Side-chain changes in a nanobody against an XRE family regulator

The target, an XRE family transcriptional regulator from Alteromonadales: MQVKSFFTERLKQARQSMKISQKDLGIKIGIDPGSASGRMNHYETGRHMPDIAILKKMATELNVPVNYFFCESEESATLACLIDKLDENGKRKLIQLLQAK

The starting nanobody: QVQLQESGGGLVQAGGSLRLSCAASGRNIIVLSMGWYRQAPGKERELVATINLLGDAKYADSVRGRFTIARDNAKNTVYLQMNSLNPEDTAVYYCNANVYRPPGTLDEDYWGQGTQVTVSS

Backbone model:
Amino acid sequence: MQVKSFFTERLKQARQSMKISQKDLGIKIGIDPGSASGRMNHYETGRHMPDIAILKKMATELNVPVNYFFCESEESATLACLIDKLDENGKRKLIQLLQAK
Amino acid sequence: QVQLQESGGGLVQAGGSLRLSCAASGRNIIVLSMGWYRQAPGKERELVATINLLGDAKYADSVRGRFTIARDNAKNTVYLQMNSLNPEDTAVYYCNANVYRPPGTLDEDYWGQGTQVTVSS
């Protein structure tokens, strides 16, 4: 098991893709402005792991599903994001396609 | 950043066929849907057909049964087979693509430059 988690890399990638700072993201998810930059830096460097409530807020603000943060491969991370863009009919159809293989 | 390359338009006699194609290119893109819209002189742009990345197609009532949309996901290319053309199909046809750049970005619509289709009687 790696000491460094895929979580920190996924968080950083999604934040940078949305072009927002660690401080701004921290404020958007409800961290006091005076501590937002420091706390977000600790999440992105792996010094602290956010609880599930903070994870859900991060996912919402970064426009990714929560499971994205824990995908160990780029392919799995991309799949998580794509599946999240399907409506229920699209998800059902994808399941059928995969079962036919 | 994202470019759409359209081809296949032109002049055709009524009853004839044309095949339009449109290829999307760009770095790290996923094309969620592609499609065709058309605009005749003096009219508003209207949907002709769309197809999502799973192959689900939608058609305008005016073209159902005559036009077929298909996509090649490996090439990010959409094709519109237009059969039994009539003069009312004369319009500029615009490729549309809804594009996503993972992770986290919002999806965006891109439009082609337009391809003239003219159906003579």
């Amino acid at each position: 098991m790696q000491v460094k988690s895929f979580f920190t890399e996924r968080l950083k990638q999604a934040r940078q893709s949305m072009k927002i700072s660690q401080k701004d993201l921290g404020i958007k998810i409800g961290i006091d402005p005076g501590s937002a930059s420091g706390r977000m830096n600790h999440y992105e460097t792996g010094r602290h792991m956010p609880d599930i409530a903070i994870l859900k807020k991060m996912a919402t603000e970064l426009n990714v599903p929560v499971n994205y943060f824990f995908c160990e491969s780029e392919e799995s991370a991309t799949l998580a994001c794509l599946i999240d863009k399907l409506d229920e009919n699209g998800k059902r159809k994808l399941i059928q396609l995969l079962q036919a293989k | 950043q994202v470019q759409l390359q359209e081809s296949g338009g032109g002049l055709v006699q009524a009853g004839g066929s044309l095949r339009l194609s449109c290829a999307a290119s760009g770095r790290n893109i996923i094309v969620l849907s592609m499609g065709w819209y058309r605009q005749a002189p003096g009219k508003e742009r209207e949907l002709v057909a769309t197809i999502n990345l799973l192959g689900d197609a939608k058609y305008a009532d005016s073209v159902r049964g005559r036009f077929t949309i298909a996509r090649d996901n490996a090439k990010n290319t959409v094709y519109l087979q237009m059969n039994s053309l009539n003069p009312e199909d004369t319009a500029v046809y615009y490729c549309n693509a809804n594009v996503y750049r993972p992770p986290g970005t919002l999806d965006e619509d891109y439009w082609g430059q337009g391809t003239q289709v003219t159906v003579s009687s």

The site is mostly helical, and residues are numbered sequentially along each chain, not by an antibody scheme. From CDR1, the binder's I30 rests on target L82 and L32 on K85. From CDR2, L54 sits against target L86 and G90, and D56 forms a salt bridge with K93. From CDR3, Y100 covers target C81, L82 and K85, D107 pairs with K85, P103 touches S17 and Y68, and T105 touches S17.

Every structure and outcome here is computed, not measured. Each design is made from the running best, initially the starting nanobody, and compared with it.

Next to the running best, the Y100L variant is predicted to bind worse. Tyrosine lays a broad ring across target C81, L82 and K85, and with leucine there is no reliable model of the complex. Leucine is hydrophobic too, so the likely problem is that its shorter, branched shape cannot cover the same surface.

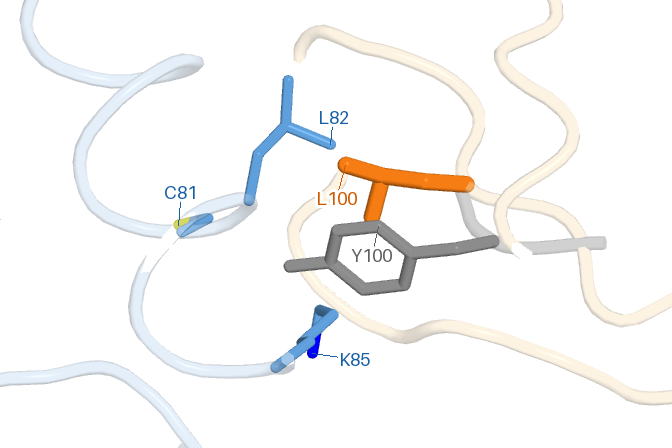
Y100L beside target C81, L82 and K85, with the old side chain gray, the new one orange and target residues blue. The close-ups each come from a single predicted structure, whose polar contacts are dashed; the text goes by what most predictions agree on, which may be fewer bonds.

T105I + D107T makes for a much worse binder in the prediction. These CDR3 changes put a larger, nonpolar residue where threonine meets target S17 and remove the charge that pairs with K85. The binder's placement becomes uncertain, and either change could be responsible.

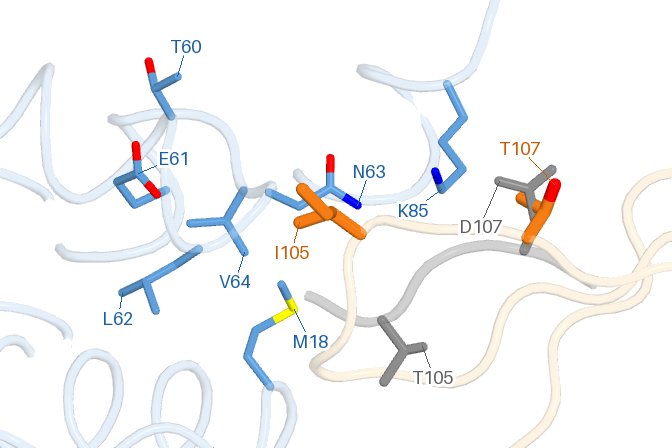
T105I + D107T laid onto the earlier pose, with target M18, V64 and K85.

Y100H gets flagged for a large drop in predicted affinity. Histidine keeps an aromatic ring, but the complex cannot be modelled with confidence. A smaller, more polar ring is probably a poor cover for target C81, L82 and the hydrocarbon stem of K85.

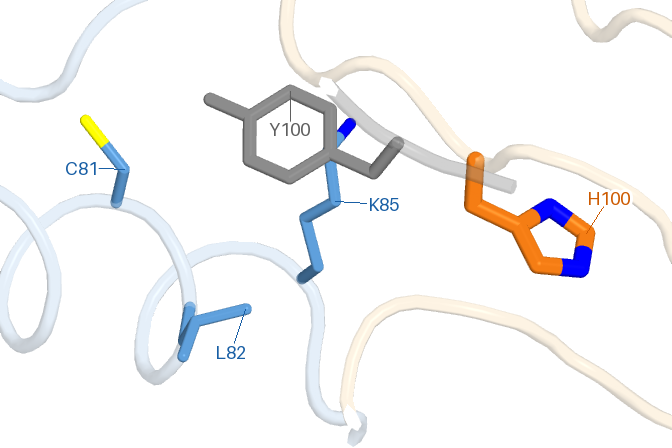
Y100H laid onto the earlier pose, with target C81, L82 and K85.

Here is the call for Y100K: predicted binding is far down. No dependable pose emerges. In the old arrangement, lysine would bring a positive charge onto a greasy patch right beside the target's own K85, which plausibly costs both packing and electrostatic fit.

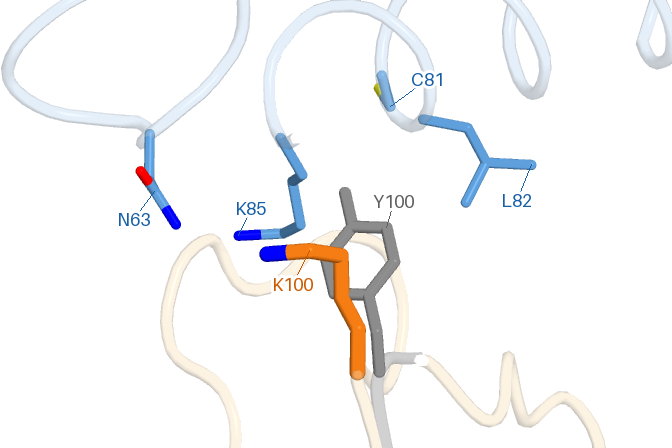
Y100K laid onto the earlier pose, with target C81, L82 and K85.

Predicted affinity for Y100L + T105I is compromised. The ring over target C81, L82 and K85 and the threonine beside S17 are both gone, and the pose is unresolved. Y100L falls similarly on its own, so there is no sign that isoleucine rescues it or adds much harm.

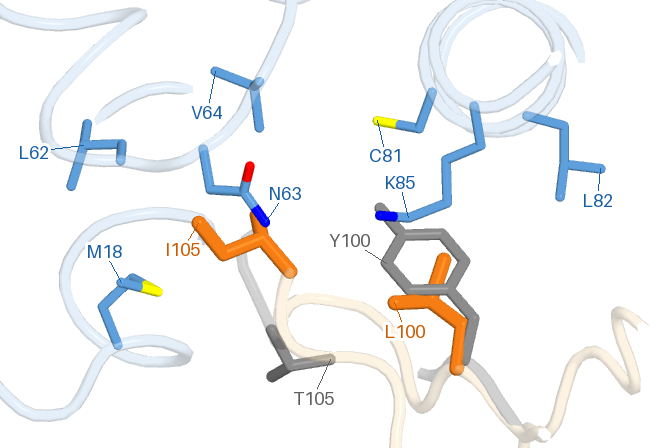
Y100L + T105I laid onto the earlier pose, with target M18, V64, C81, L82 and K85.

L54V seems to enhance modelled affinity. At this CDR2 position, leucine touches target L86 and G90, while valine keeps both and also reaches K93, L94 and L97. The shorter side chain presumably lets the loop settle closer to this largely nonpolar helix face. The binder's D56 now lies near target D87, a like charge, but the net result is favorable and L54V becomes the running best.

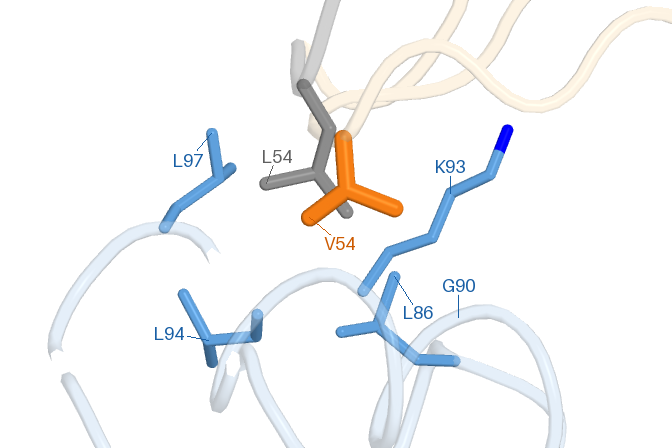
L54V with target L86, G90, K93, L94 and L97.

Compared with that design, Y100L + P103S is expected to bind far worse. Besides losing the tyrosine ring, CDR3 loses a proline that rests on target Y68, and no convincing complex forms. Serine may loosen the loop, but Y100L is already unfavorable in the starting design, so serine's share is unclear.

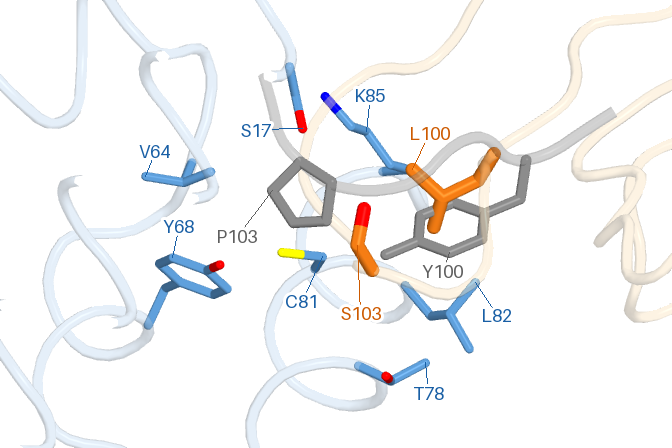
Y100L + P103S with target S17, Y68, C81, L82 and K85.

Against the target, V54E + Y100W gives a far weaker predicted binder, with no trustworthy pose. Glutamate would put a charge among target L86, L94 and L97, where valine fits, and tryptophan may be too bulky for the tyrosine's place. Both are reasonable suspects, and this design cannot separate them.

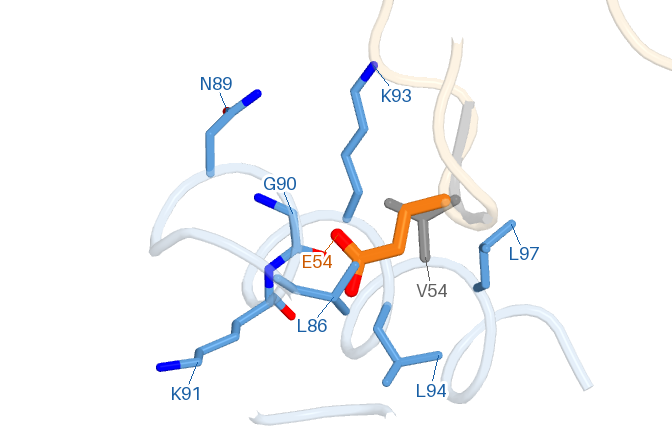
V54E laid onto the earlier pose, with target L86, G90, K93, L94 and L97.

The prediction flags L32F + D107G as sharply down. Both original residues meet target K85, L32 by packing and D107 through its charge. Phenylalanine adds bulk on one side, while glycine removes the salt bridge and frees the backbone on the other. The binding geometry is left uncertain, so crowding and loop flexibility are only possible explanations.

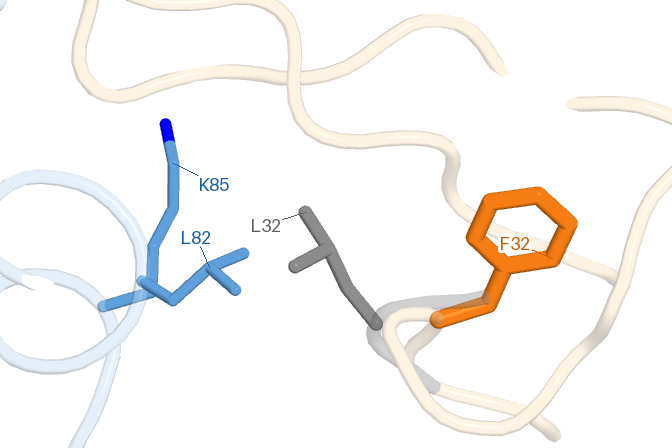
L32F laid onto the earlier pose, with target L82 and K85.

For Y100F, the computed call is flat. Phenylalanine covers target C81, L82 and K85 just as tyrosine does, and the binder's T105 picks up a contact with Y68. Set against the other single changes here, this suggests that the ring does the work and the hydroxyl is dispensable. The running best keeps Y100.

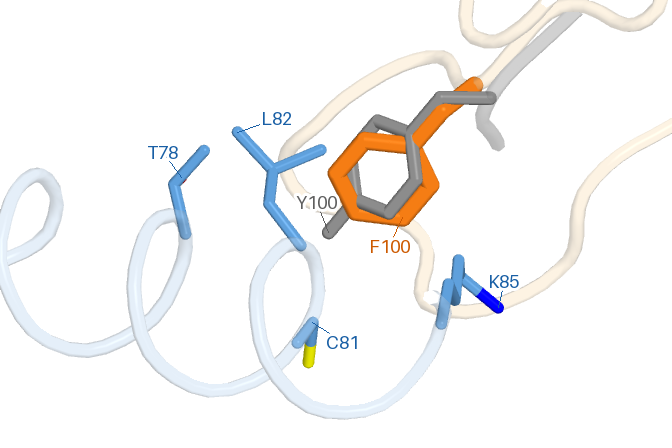
Y100F with target T78, C81, L82 and K85.

L32K lands in the compromised class for predicted affinity. The new CDR1 lysine lies against target L82 instead of K85. The binder's Y100 also leaves K85 while gaining T78, and D107 loses its salt bridge. Repulsion between the lysines may be what disturbs this whole cluster, and a new contact from binder L106 to target S17 does not make up for it.

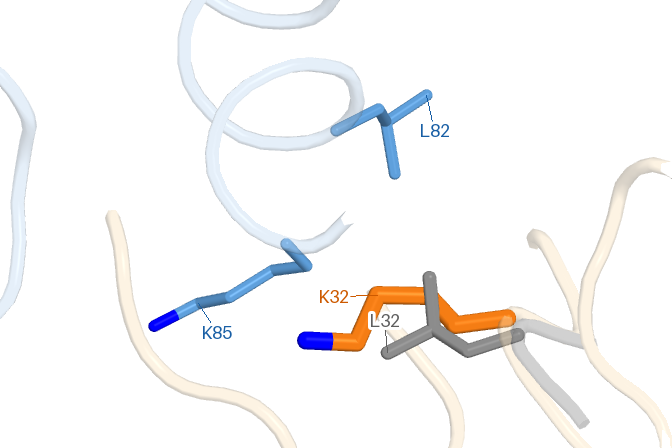
L32K with target L82 and K85.

Y100M + D107F appears to strengthen predicted binding. F107 takes over target C81, L82 and K85, the patch Y100 used to cover, while M100 lies on T78 and C81. The binder's T105 also gains Y68 and C81. The salt bridge to K85 is gone, but the patch still has an aromatic cover, now with a flexible nonpolar neighbor. That may be why the tyrosine can go this time, although neither change is tested alone. Both join L54V in the running best.

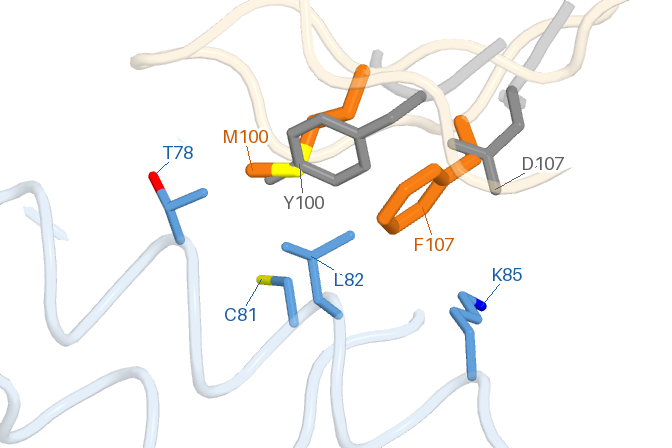
Y100M + D107F with target T78, C81, L82 and K85.

Relative to the running best, the L53K variant binds much worse in the model. This CDR2 leucine only grazes target L82, yet lysine leaves the complex without a well-defined arrangement. So light a contact does not explain the size of the loss. A charge near the target's leucines may be costly, or L53 may support its own loop.

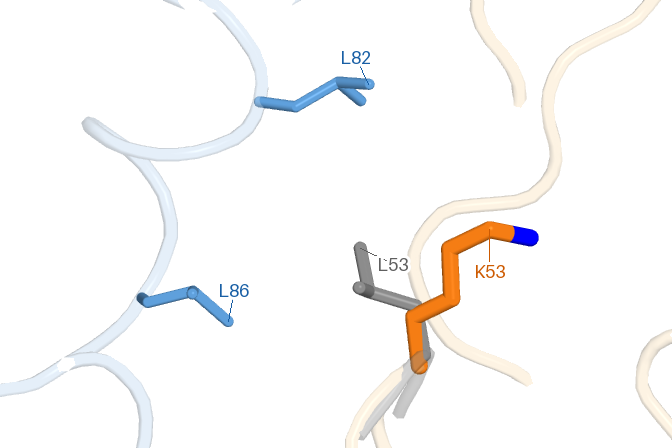
L53K with target L82 and L86.

I30L + F107I makes for a far poorer binder, as computed. L30 still touches target L82, but I107 keeps only K85, giving up C81 and L82. The binder's M100 shifts from T78 toward L82, and T105 loses V64 and trades its backbone hydrogen bond with S17 for another hydrogen bond to that residue. The contacts point to the missing ring, though I30L cannot be cleared.

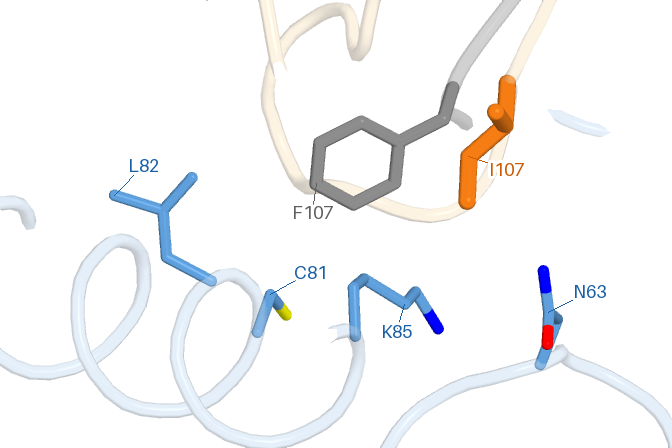
F107I with target C81, L82 and K85.

On D56Q, the predicted affinity flag is up. Aspartate has a salt bridge to target K93 but also sits near the negative D87. Neutral glutamine gives up the bridge, hydrogen bonds to D87 and rests against G90. Turning a repulsion into a hydrogen bond is apparently worth more than the ion pair, and D56Q is carried into the running best.

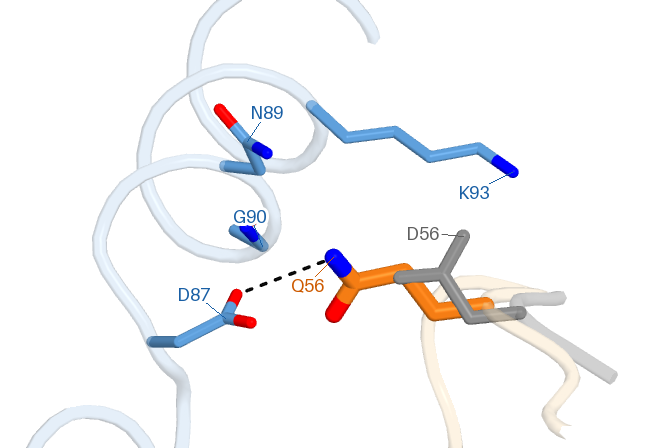
D56Q with target D87, G90 and K93.

With T105P + L106S, the call is that predicted binding stays about level. Proline keeps threonine's contacts with target A14, V64 and Y68 but loses C81 and the backbone hydrogen bond to S17. S106 now hydrogen bonds to S17, which leucine hardly reaches, while the binder's M100 slips off C81. The gains and losses may simply cancel, and neither change is kept.

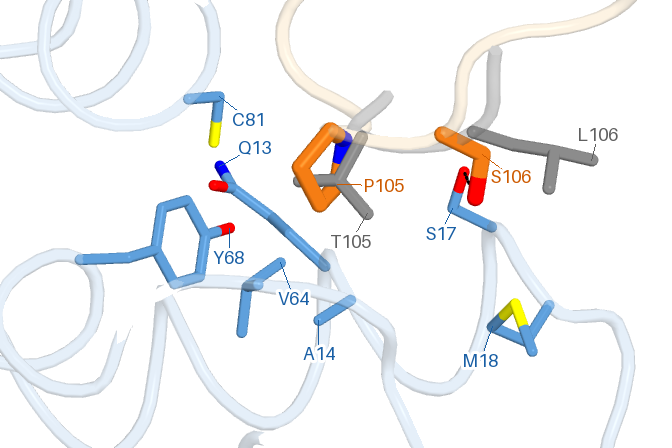
T105P + L106S with target A14, S17, V64, Y68 and C81.

Modelled affinity for P103Y is heavily compromised. In the running best, this proline touches target Q13. Tyrosine lies against E74 instead, and the binder's M100 loses C81. These shifts look modest for such a fall, so proline may also matter for holding CDR3 in shape.

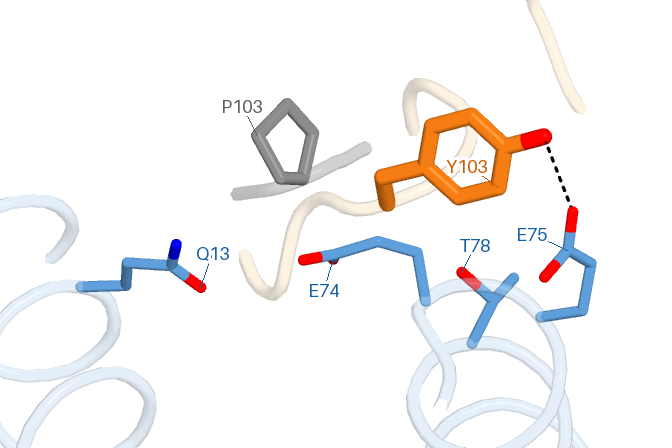
P103Y with target Q13, E74, E75 and T78.

G104Q + L106S seems to leave predicted affinity intact. Q104 only brushes target Q13 and S17, and S106 only brushes S17, without the hydrogen bonds it makes alongside P105. The original residues are just as peripheral, which probably explains the indifference. The running best stays as it is.

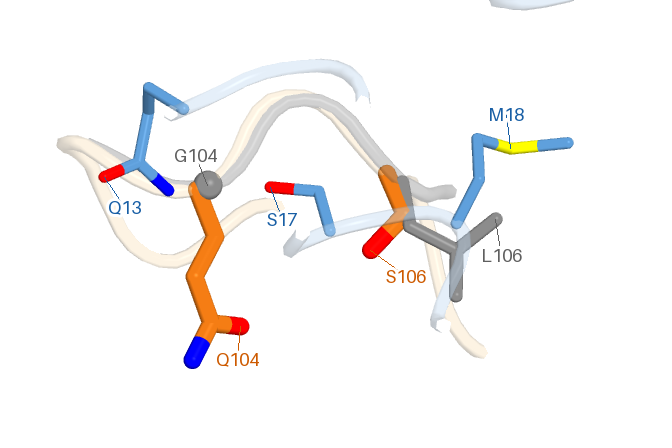
G104Q + L106S with target Q13, S17 and M18.

The best design overall carries L54V + D56Q + Y100M + D107F. It is predicted to bind far better than the start, though its modelled interface is only moderately confident.

The final nanobody: QVQLQESGGGLVQAGGSLRLSCAASGRNIIVLSMGWYRQAPGKERELVATINLVGQAKYADSVRGRFTIARDNAKNTVYLQMNSLNPEDTAVYYCNANVMRPPGTLFEDYWGQGTQVTVSS

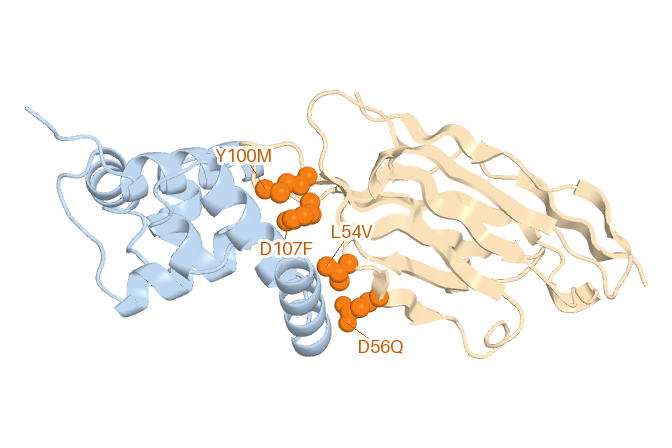
The whole final complex, with the target pale blue, the binder pale orange and the side chains that differ from the start as orange spheres.

The predictions favor a binder that covers target C81, L82 and the stem of K85 with a phenyl-type ring. That ring can come from position 100, but the best arrangement has phenylalanine at 107, with methionine at 100 reaching T78. Nonpolar I30 and L32 flank this patch. In CDR2, the preference is for a compact hydrophobe at 54 against target L86, K93, L94 and L97, and a neutral hydrogen bonding side chain at 56 facing D87. Threonine at 105 anchors the other end, against target A14, V64, Y68 and C81 with a backbone hydrogen bond to S17, while 104 and 106 look tolerant.

The predictions argue against lysine at 32, 53 or 100, a negative charge beside target D87, tyrosine in place of P103, and any design that leaves the central patch with only a branched aliphatic or polar cover. Neither starting salt bridge needs to be preserved when good packing or a hydrogen bond takes its place.